Q: A single tryptophan sits among the helices of this target, a sigma factor from Eubacterium callanderi, and a 91-residue minibinder is modelled against it.

Target: MKDERYKLVEKWVQKAQEGDQKAKEMLLLSFKPLMLSMVQKYVYNPSDYEDAGQDACCAFLESVRDFDPEASVYFHVFIRLRL

Starting binder: SLEKALDFLNGKLSAKVLDKIFYKLAPYFTDEFIIDLAYILLKYPESQNEEEEEAEDYTFDDFISDLKEIAKKSEKNKKIVDLFIKIIDEN

Backbone model:
């Protein structure tokens, strides 16, 4: 069970690393709840929500770029350390 | 385009509806729920991967079934999933 979930996510991460724009968009949508959760948890002033959301999106895409599919950690573990 | 890539499940679940759900329910999502949800949201694009001709279509009924499996993990998950489905049905 665990391996199947994480293999699917990592497959799409690899496609995004190869420049597949559709893969990047699908990953952004699928992980949008994570980015929104981080913004709402750590941003006190609502006027900062838009900027924090952009920062979270950028950090997420940098994590996709930097993820090593040969590493011993799963993608969801890797992105928690980076966000 | 982004709109095309986000038109899920034979049009029964659009990116706009998903976005509304995410904003409304984000305060209640746990980290575990978020990861489980991300996985099932990726199943539809995977089923549309032309390189895997033997892959079976991922339907709206399959998505609802996967949400209900997440709901079984806890009462908190069940409440979140019930609201998720309710919003889908309303749109």
């Amino acid at each position: 069970m665990k391996d199947e979930r994480y293999k699917l996510v990592e497959k799409w991460v690899q496609k995004a690393q190869e420049g597949d724009q559709k893969a990047k968009e699908m990953l952004l949508l699928s992980f949008k709840p994570l980015m929104l959760s981080m913004v709402q948890k750590y941003v006190y002033n609502p006027s900062d929500y838009e900027d924090a959301g952009q920062d979270a999106c950028c950090a997420f895409l940098e994590s996709v770029r930097d993820f090593d599919p040969e590493a011993s950690v799963y993608f969801h573990v890797f992105i928690r350390l980076r966000l | 385009s982004l709109e095309k890539a986000l038109d899920f499940l034979n049009g029964k679940l659009s990116a706009k509806v998903l976005d509304k759900i995410f904003y409304k329910l984000a305060p209640y999502f746990t980290d575990e729920f978020i990861i489980d949800l991300a996985y099932i949201l990726l199943k539809y694009p995977e089923s549309q991967n032309e390189e895997e001709e033997e892959a079976e279509d991922y339907t709206f009924d399959d998505f609802i079934s996967d949400l209900k499996e997440i709901a079984k993990k806890s009462e908190k998950n069940k409440k979140i999933v019930d609201l998720f489905i309710k919003i889908i049905d309303e749109n």

How should the results be read?

A: Every structure and binding effect here is a prediction, not an experimental finding. Each round mutates the binder and compares it with the baseline, the best design so far.

Q: The first round makes I35H and E52Y. Binder Ile35 touches target Tyr6 and His76, and loop residue Glu52 pairs with target Lys11. Is this likely to hurt the interaction?

A: Yes, it likely hurts badly, and no reliable pose emerges. Histidine makes a greasy contact more polar and tyrosine removes a charge, so either could be responsible.

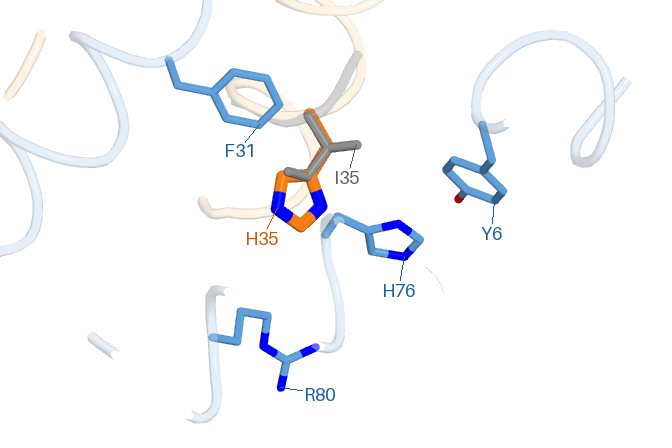
I35H laid onto the earlier pose near target Tyr6 and His76, with the old side chain gray, the new one orange and target residues blue. These views use one predicted model apiece and draw its polar contacts as dashes; only those that persist from model to model count as bonds in the text.

Q: Binder Phe29 rests on target Pro33, and Leu41 on target Ser30. Does the F29M, L41R variant outperform the baseline?

A: No, it is predicted to underperform. Both contacts persist, but binder Glu46 loses its salt bridge to target Lys11. Arginine may sit poorly beside a largely nonpolar surface.

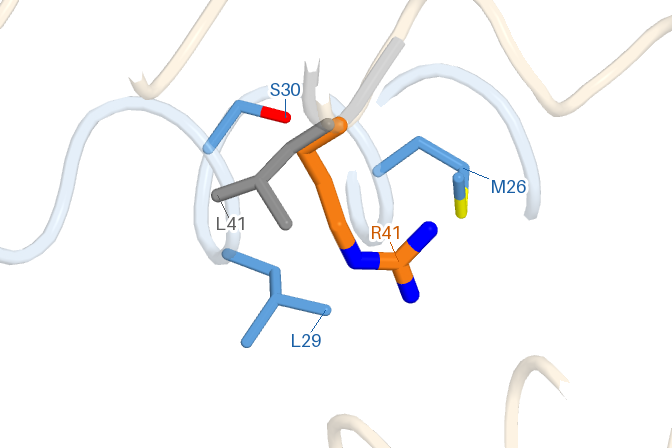
L41R beside target Met26, Leu29 and Ser30.

Q: Binder Leu42 nestles among target Leu8, Val9, Trp12, Met26 and Ser30. True or false: with L42K, plus L41V and E52A at the Ser30 and Lys11 contacts, the binder no longer binds as well.

A: True, predicted binding is far worse, with no dependable pose. Burying lysine in that oily pocket is probably costly, though the other mutations may contribute.

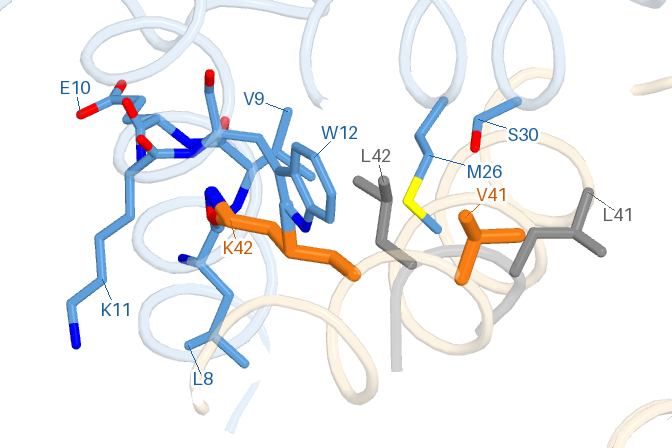
L42K and L41V near target Leu8, Val9, Trp12 and Met26.

Q: Binder Tyr23 and Ala26 lie against target Leu36, while Asp36 pairs with target Arg5. Are Y23E, A26R and D36N likely to hurt?

A: Yes, severely in the prediction, which cannot place the binder confidently. Putting charges around a leucine while neutralizing a salt bridge plausibly explains it.

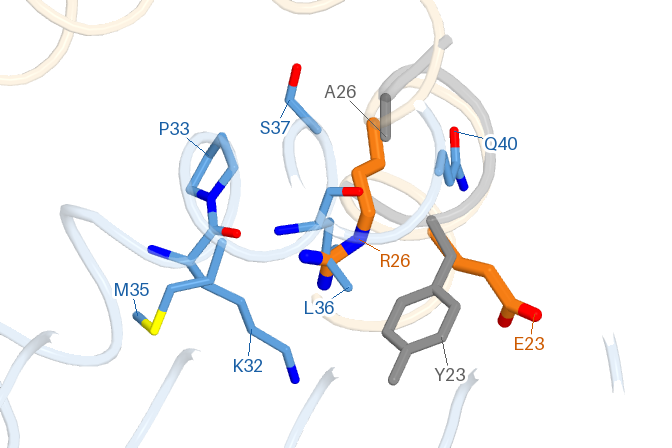
A26R and Y23E laid onto the earlier pose near target Pro33, Leu36 and Gln40.

Q: Binder Ala5 grazes target Glu25, Phe29 touches target Pro33, and Ser47 has no steady partner. Does the A5S, F29M, S47A variant outperform the baseline?

A: Yes, it is predicted to, and all three carry forward. Met29 keeps the Pro33 contact and binder Ala26 joins it, while Ser5 and Ala47 make no lasting contact. Alanine may stabilize the binder's second helix, but no mutation can be credited individually.

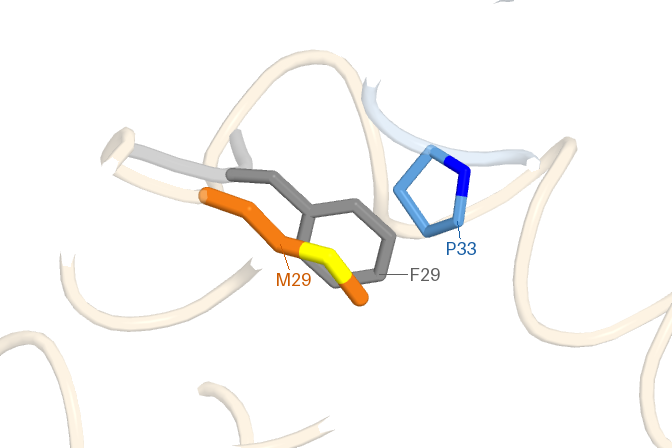
F29M against target Pro33.

Q: Binder Ser5 is free, Asp19 pairs with target Lys32, and Ile34 covers target Pro33 and Leu34. True or false: S5V, D19E and I34F leave binding weaker.

A: True, predicted binding drops. Val5 reaches target Met26, Glu19 keeps the salt bridge, and Phe34 extends to target Ser37. However, binder Met29 leaves Pro33 and Tyr23 leaves Lys32, perhaps because the rigid ring disturbs the fit.

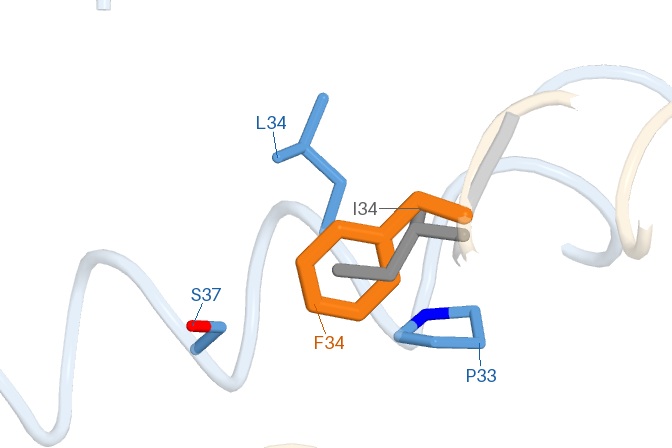
I34F beside target Pro33, Leu34 and Ser37.

Q: Binder Ile35 touches target His76, and Leu42 fills the pocket beside target Trp12. Are I35M and L42N likely to hurt?

A: Yes, they likely do. Met35 adds target Phe31. Asn42 touches target Leu8 and Trp12 and hydrogen-bonds to Ser30, but gives up Val9 and Met26. That polar bond probably cannot repay the lost hydrophobic packing.

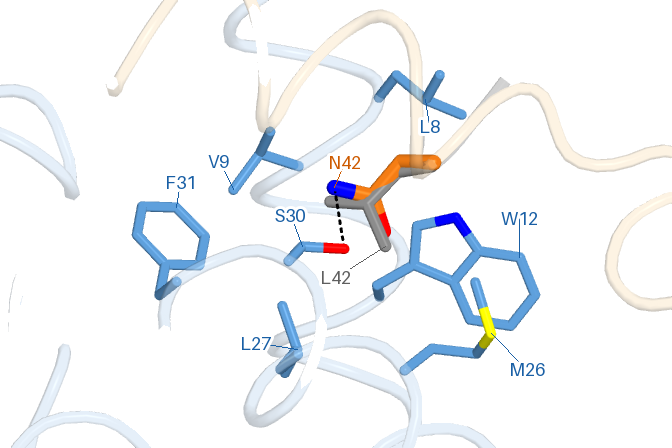
L42N among target Leu8, Val9, Trp12, Met26 and Ser30.

Q: Binder Ile34 sits on target Pro33 and Leu34, while Glu51 has no regular partner. Does the I34L, E51D variant outperform the baseline?

A: No, it underperforms in the model. Leu34 keeps the same partners and Asp51 finds none, but binder Phe8, Tyr23 and Ala26 lose contacts. Leucine's different branching might shift the packing, though the cause is unclear.

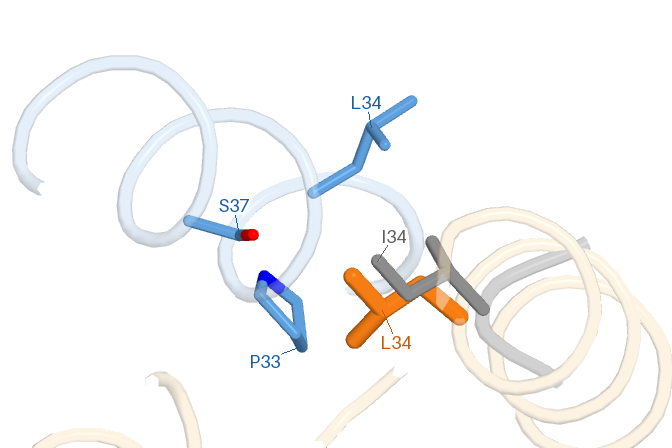
I34L beside target Pro33 and Leu34.

Q: Binder Phe8 touches target Met26 and Leu29, Leu18 also touches Leu29, and Ser5 is free. True or false: S5V, F8W and L18K weaken binding.

A: True, predicted binding falls sharply. The pose moves, none of the new side chains holds the target, and binder Phe22 leaves Leu29. Extra bulk and charge may spoil the hydrophobic cover over that leucine.

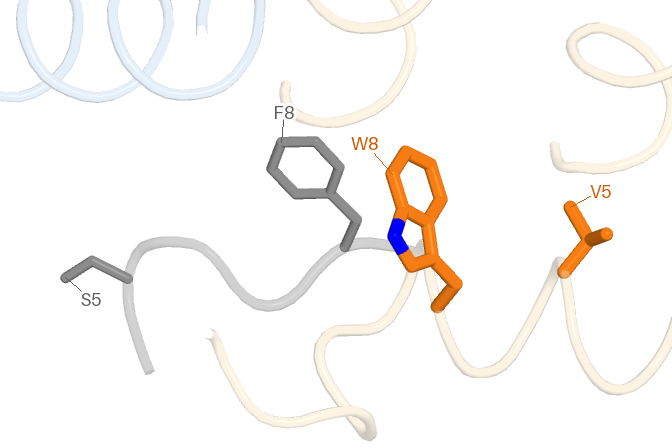
F8W and S5V, with the old binder laid onto the new pose and no target residue close enough to draw.

Q: Near the binder's N-terminus, Leu2 touches target Glu25 and Leu6 touches target Met26. Are L2M and L6Y likely to hurt?

A: No, the interaction probably stays about the same, and the baseline stands. Met2 adds target Leu29, and Tyr6 trades Met26 for Leu29. This loop seems to tolerate some exchange of large, uncharged side chains.

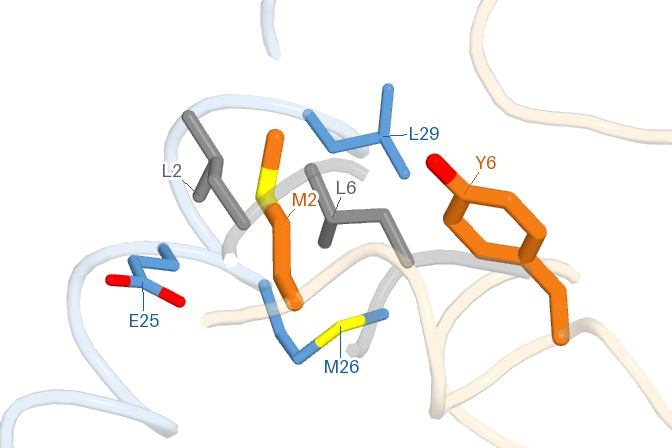
L6Y and L2M near target Glu25, Met26 and Leu29, with the old binder laid onto the new pose.

Q: Binder Phe8 covers target Met26 and Leu29, Ala38 meets target Ser30 and Phe31, and Leu41 meets Ser30. Does the F8R, A38I, L41F variant outperform the baseline?

A: No, it is expected to bind less well. Ile38 and Phe41 keep the same partners, Arg8 finds no steady one, and binder Phe22 slips off Leu29. Uncovering that leucine may matter, as may crowding by the larger helix residues.

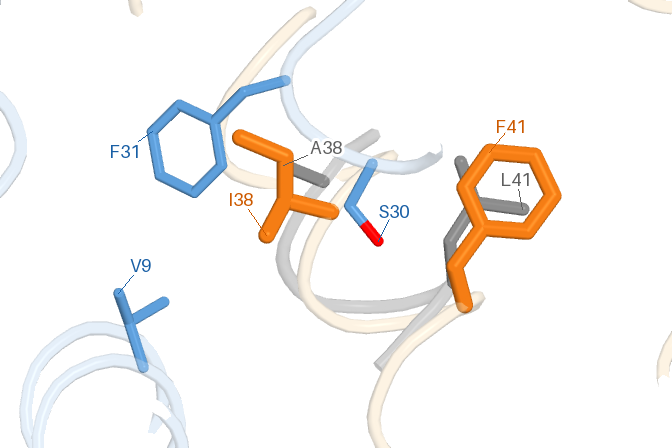
A38I and L41F near target Val9, Ser30 and Phe31.

Q: Binder Phe8 and Leu18 share target Leu29, while Glu46 pairs with target Lys11. True or false: F8Y, L18D and E46F reduce binding.

A: True, the predicted loss is large, and no trustworthy pose remains. Aspartate beside a leucine and phenylalanine replacing a lysine's acidic partner both look mismatched.

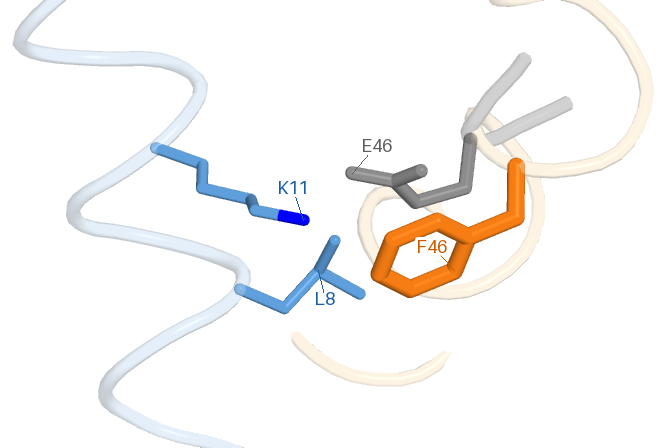
E46F laid onto the earlier pose near target Leu8 and Lys11.

Q: Binder Ser5 and Glu51 lack steady partners, and Ile34 touches target Pro33 and Leu34. Are S5V, I34F and E51D together likely to hurt?

A: Yes, they likely hurt a great deal. Val5 again reaches target Met26 and Phe34 target Ser37, while Asp51 stays free. Binder Tyr23 loses target Lys32 and Leu36, suggesting that the added bulk unsettles the first helix.

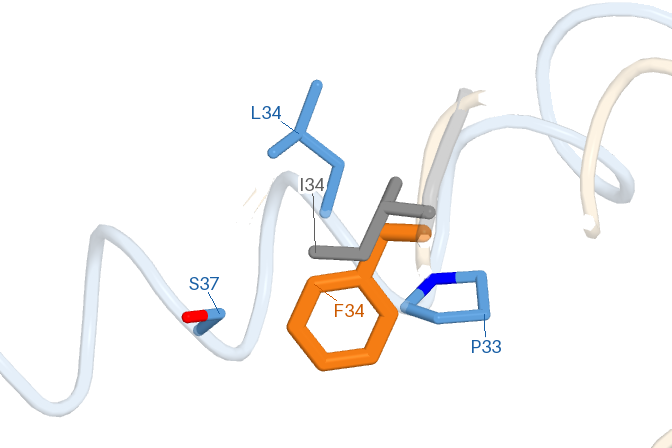
I34F near target Pro33, Leu34 and Ser37.

Q: In the binder's second helix, Ile35 touches target His76 and Pro45 only brushes target Trp12. Does the I35M, P45I variant outperform the baseline?

A: Yes, by a wide predicted margin, and both carry forward. Met35 spans target Phe31, Leu34 and His76. Ile45 covers target Met26 and Leu29, which binder Phe8 leaves for target Lys22. Both plausibly improve hydrophobic packing, and removing proline may steady the helix. Since I35M also appears in a weaker variant with L42N, it evidently cannot guarantee a gain.

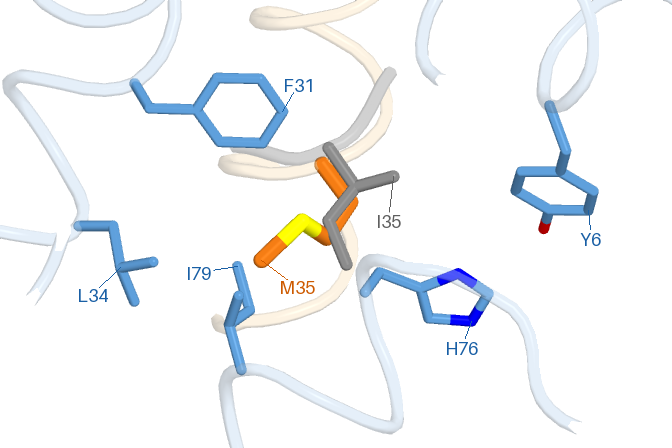
I35M near target Phe31, Leu34 and His76.

Q: Binder Phe22 spans target Leu29, Lys32 and Pro33, and Asp36 pairs with target Arg5. True or false: F22I and D36Y fall short of the new baseline.

A: True, predicted binding is much weaker. Ile22 touches only target Pro33 and Leu36, and Tyr36 leans on Arg5 without a salt bridge. Losing either the broad ring or the charge could explain it.

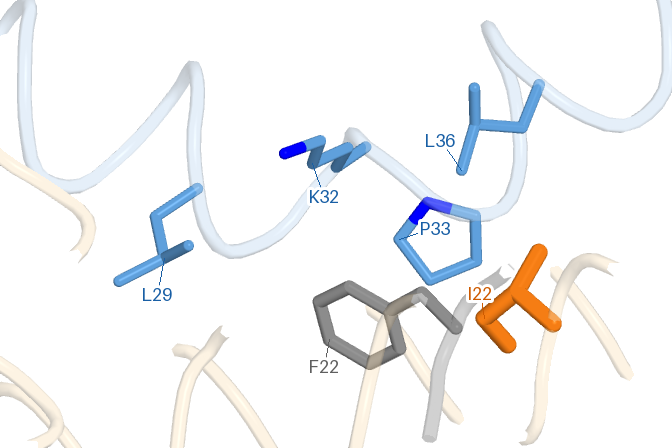
F22I near target Leu29, Lys32, Pro33 and Leu36.

Q: Binder Leu9 skims target Leu29, Phe22 spans Leu29, Lys32 and Pro33, and Ile45 covers Met26 and Leu29. Are L9I, F22A and I45V likely to hurt?

A: Yes, the expected damage is heavy. Ile9 settles on Leu29 and Val45 keeps both partners, but Ala22 retains only Pro33. Alanine probably leaves a gap where the ring lay.

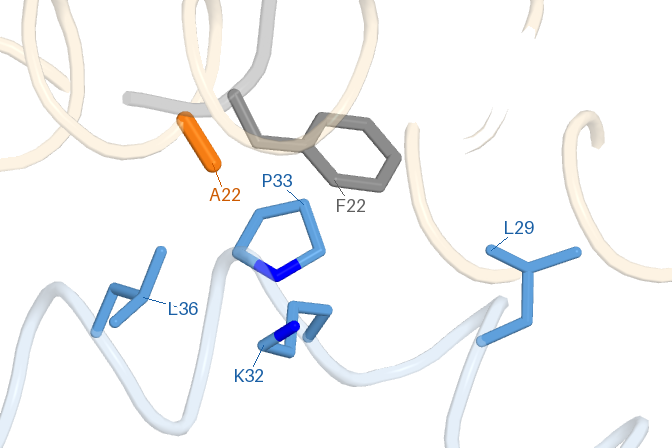
F22A near target Leu29, Lys32 and Pro33.

Q: Beside binder Phe22, which spans that same patch, Tyr23 lies on target Lys32 and Leu36. Does the F22R, Y23L variant outperform the baseline?

A: No, it is predicted to underperform greatly. The binder repositions, with Arg22 moving to target Leu36 and Tyr49 and Leu23 losing steady contact. The aromatic pair may be what seats this helix.

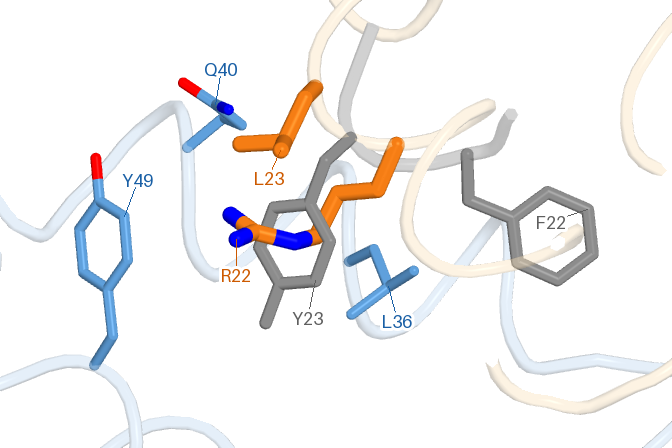
F22R and Y23L near target Leu36, Gln40 and Tyr49, with the old binder laid onto the new pose.

Q: Binder Ile34 touches target Pro33 and Leu34, Asn49 grazes target Lys22, and Lys76 has no steady partner. True or false: I34M, N49D and K76L weaken binding.

A: False, predicted binding is about equal, and the baseline stays. Met34 adds target Ser37, Asp49 forms a salt bridge with Lys22, and Leu76 remains free. Flexible methionine seems tolerated, and an exposed salt bridge may be worth little.

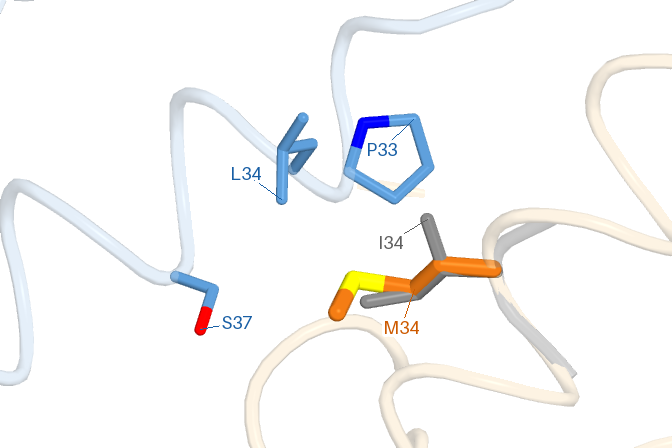
I34M beside target Pro33, Leu34 and Ser37.

Q: Binder Phe8 touches target Lys22, Tyr23 touches Lys32 and Leu36, and Ile34 touches Pro33 and Leu34. Are F8Q, Y23D and I34W likely to hurt?

A: Yes, they likely hurt badly. Gln8 and Asp23 lose hold of the target, and Trp34 keeps only target Leu34. Lost aromatic packing and an oversized ring are both plausible causes.

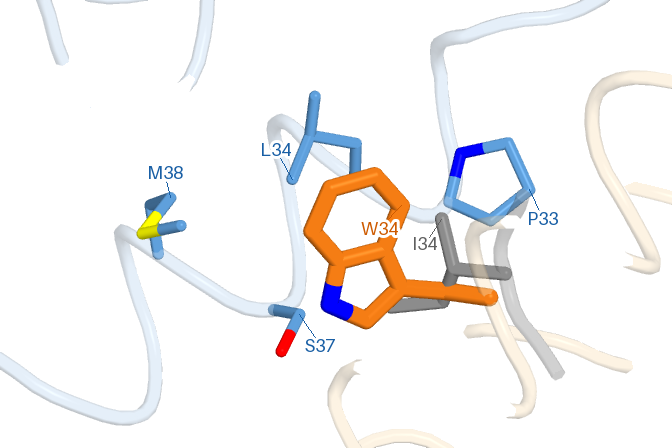
I34W near target Pro33, Leu34, Ser37 and Met38.

Q: Which design is best overall?

A: The one carrying A5S, F29M, S47A, I35M and P45I, with a confidently modelled interface and far better predicted binding than the start.

Final binder: SLEKSLDFLNGKLSAKVLDKIFYKLAPYMTDEFIMDLAYILLKYIEAQNEEEEEAEDYTFDDFISDLKEIAKKSEKNKKIVDLFIKIIDEN

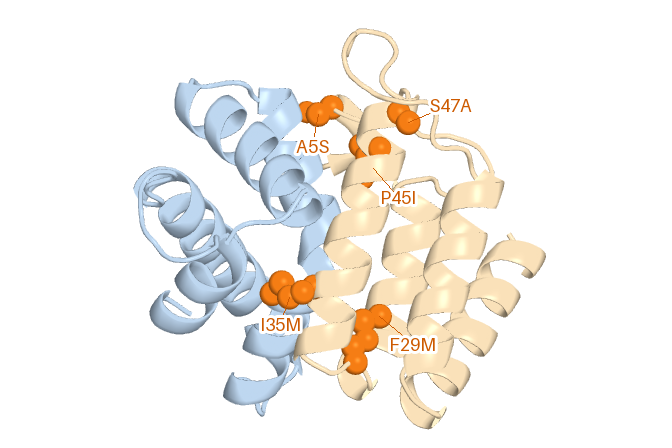
The final complex, target pale blue and binder pale orange, with side chains that differ from the start as orange spheres.

Q: What does this target want from a binder?

A: The predictions favor a hydrophobic core, although grouped mutations make each position's role an inference. On the binder's second helix, that means Leu42 in the pocket by target Trp12, an aliphatic residue such as Ile45 over target Met26 and Leu29, and Met35 against target Phe31 and His76. Position 34 suits isoleucine or methionine.

On the first helix, they favor aromatic Phe22 and Tyr23 along target Leu29, Lys32, Pro33 and Leu36, supported by Leu18 and by Phe8 in the preceding loop. Around the rim, acidic binder residues 19, 36, 46 and 52 complement target Lys32, Arg5 and Lys11.

They disfavor polar or charged side chains at binder positions 18 and 42, replacing the rings at 22 and 23, large aromatics at 34, and stripping the rim of its acids.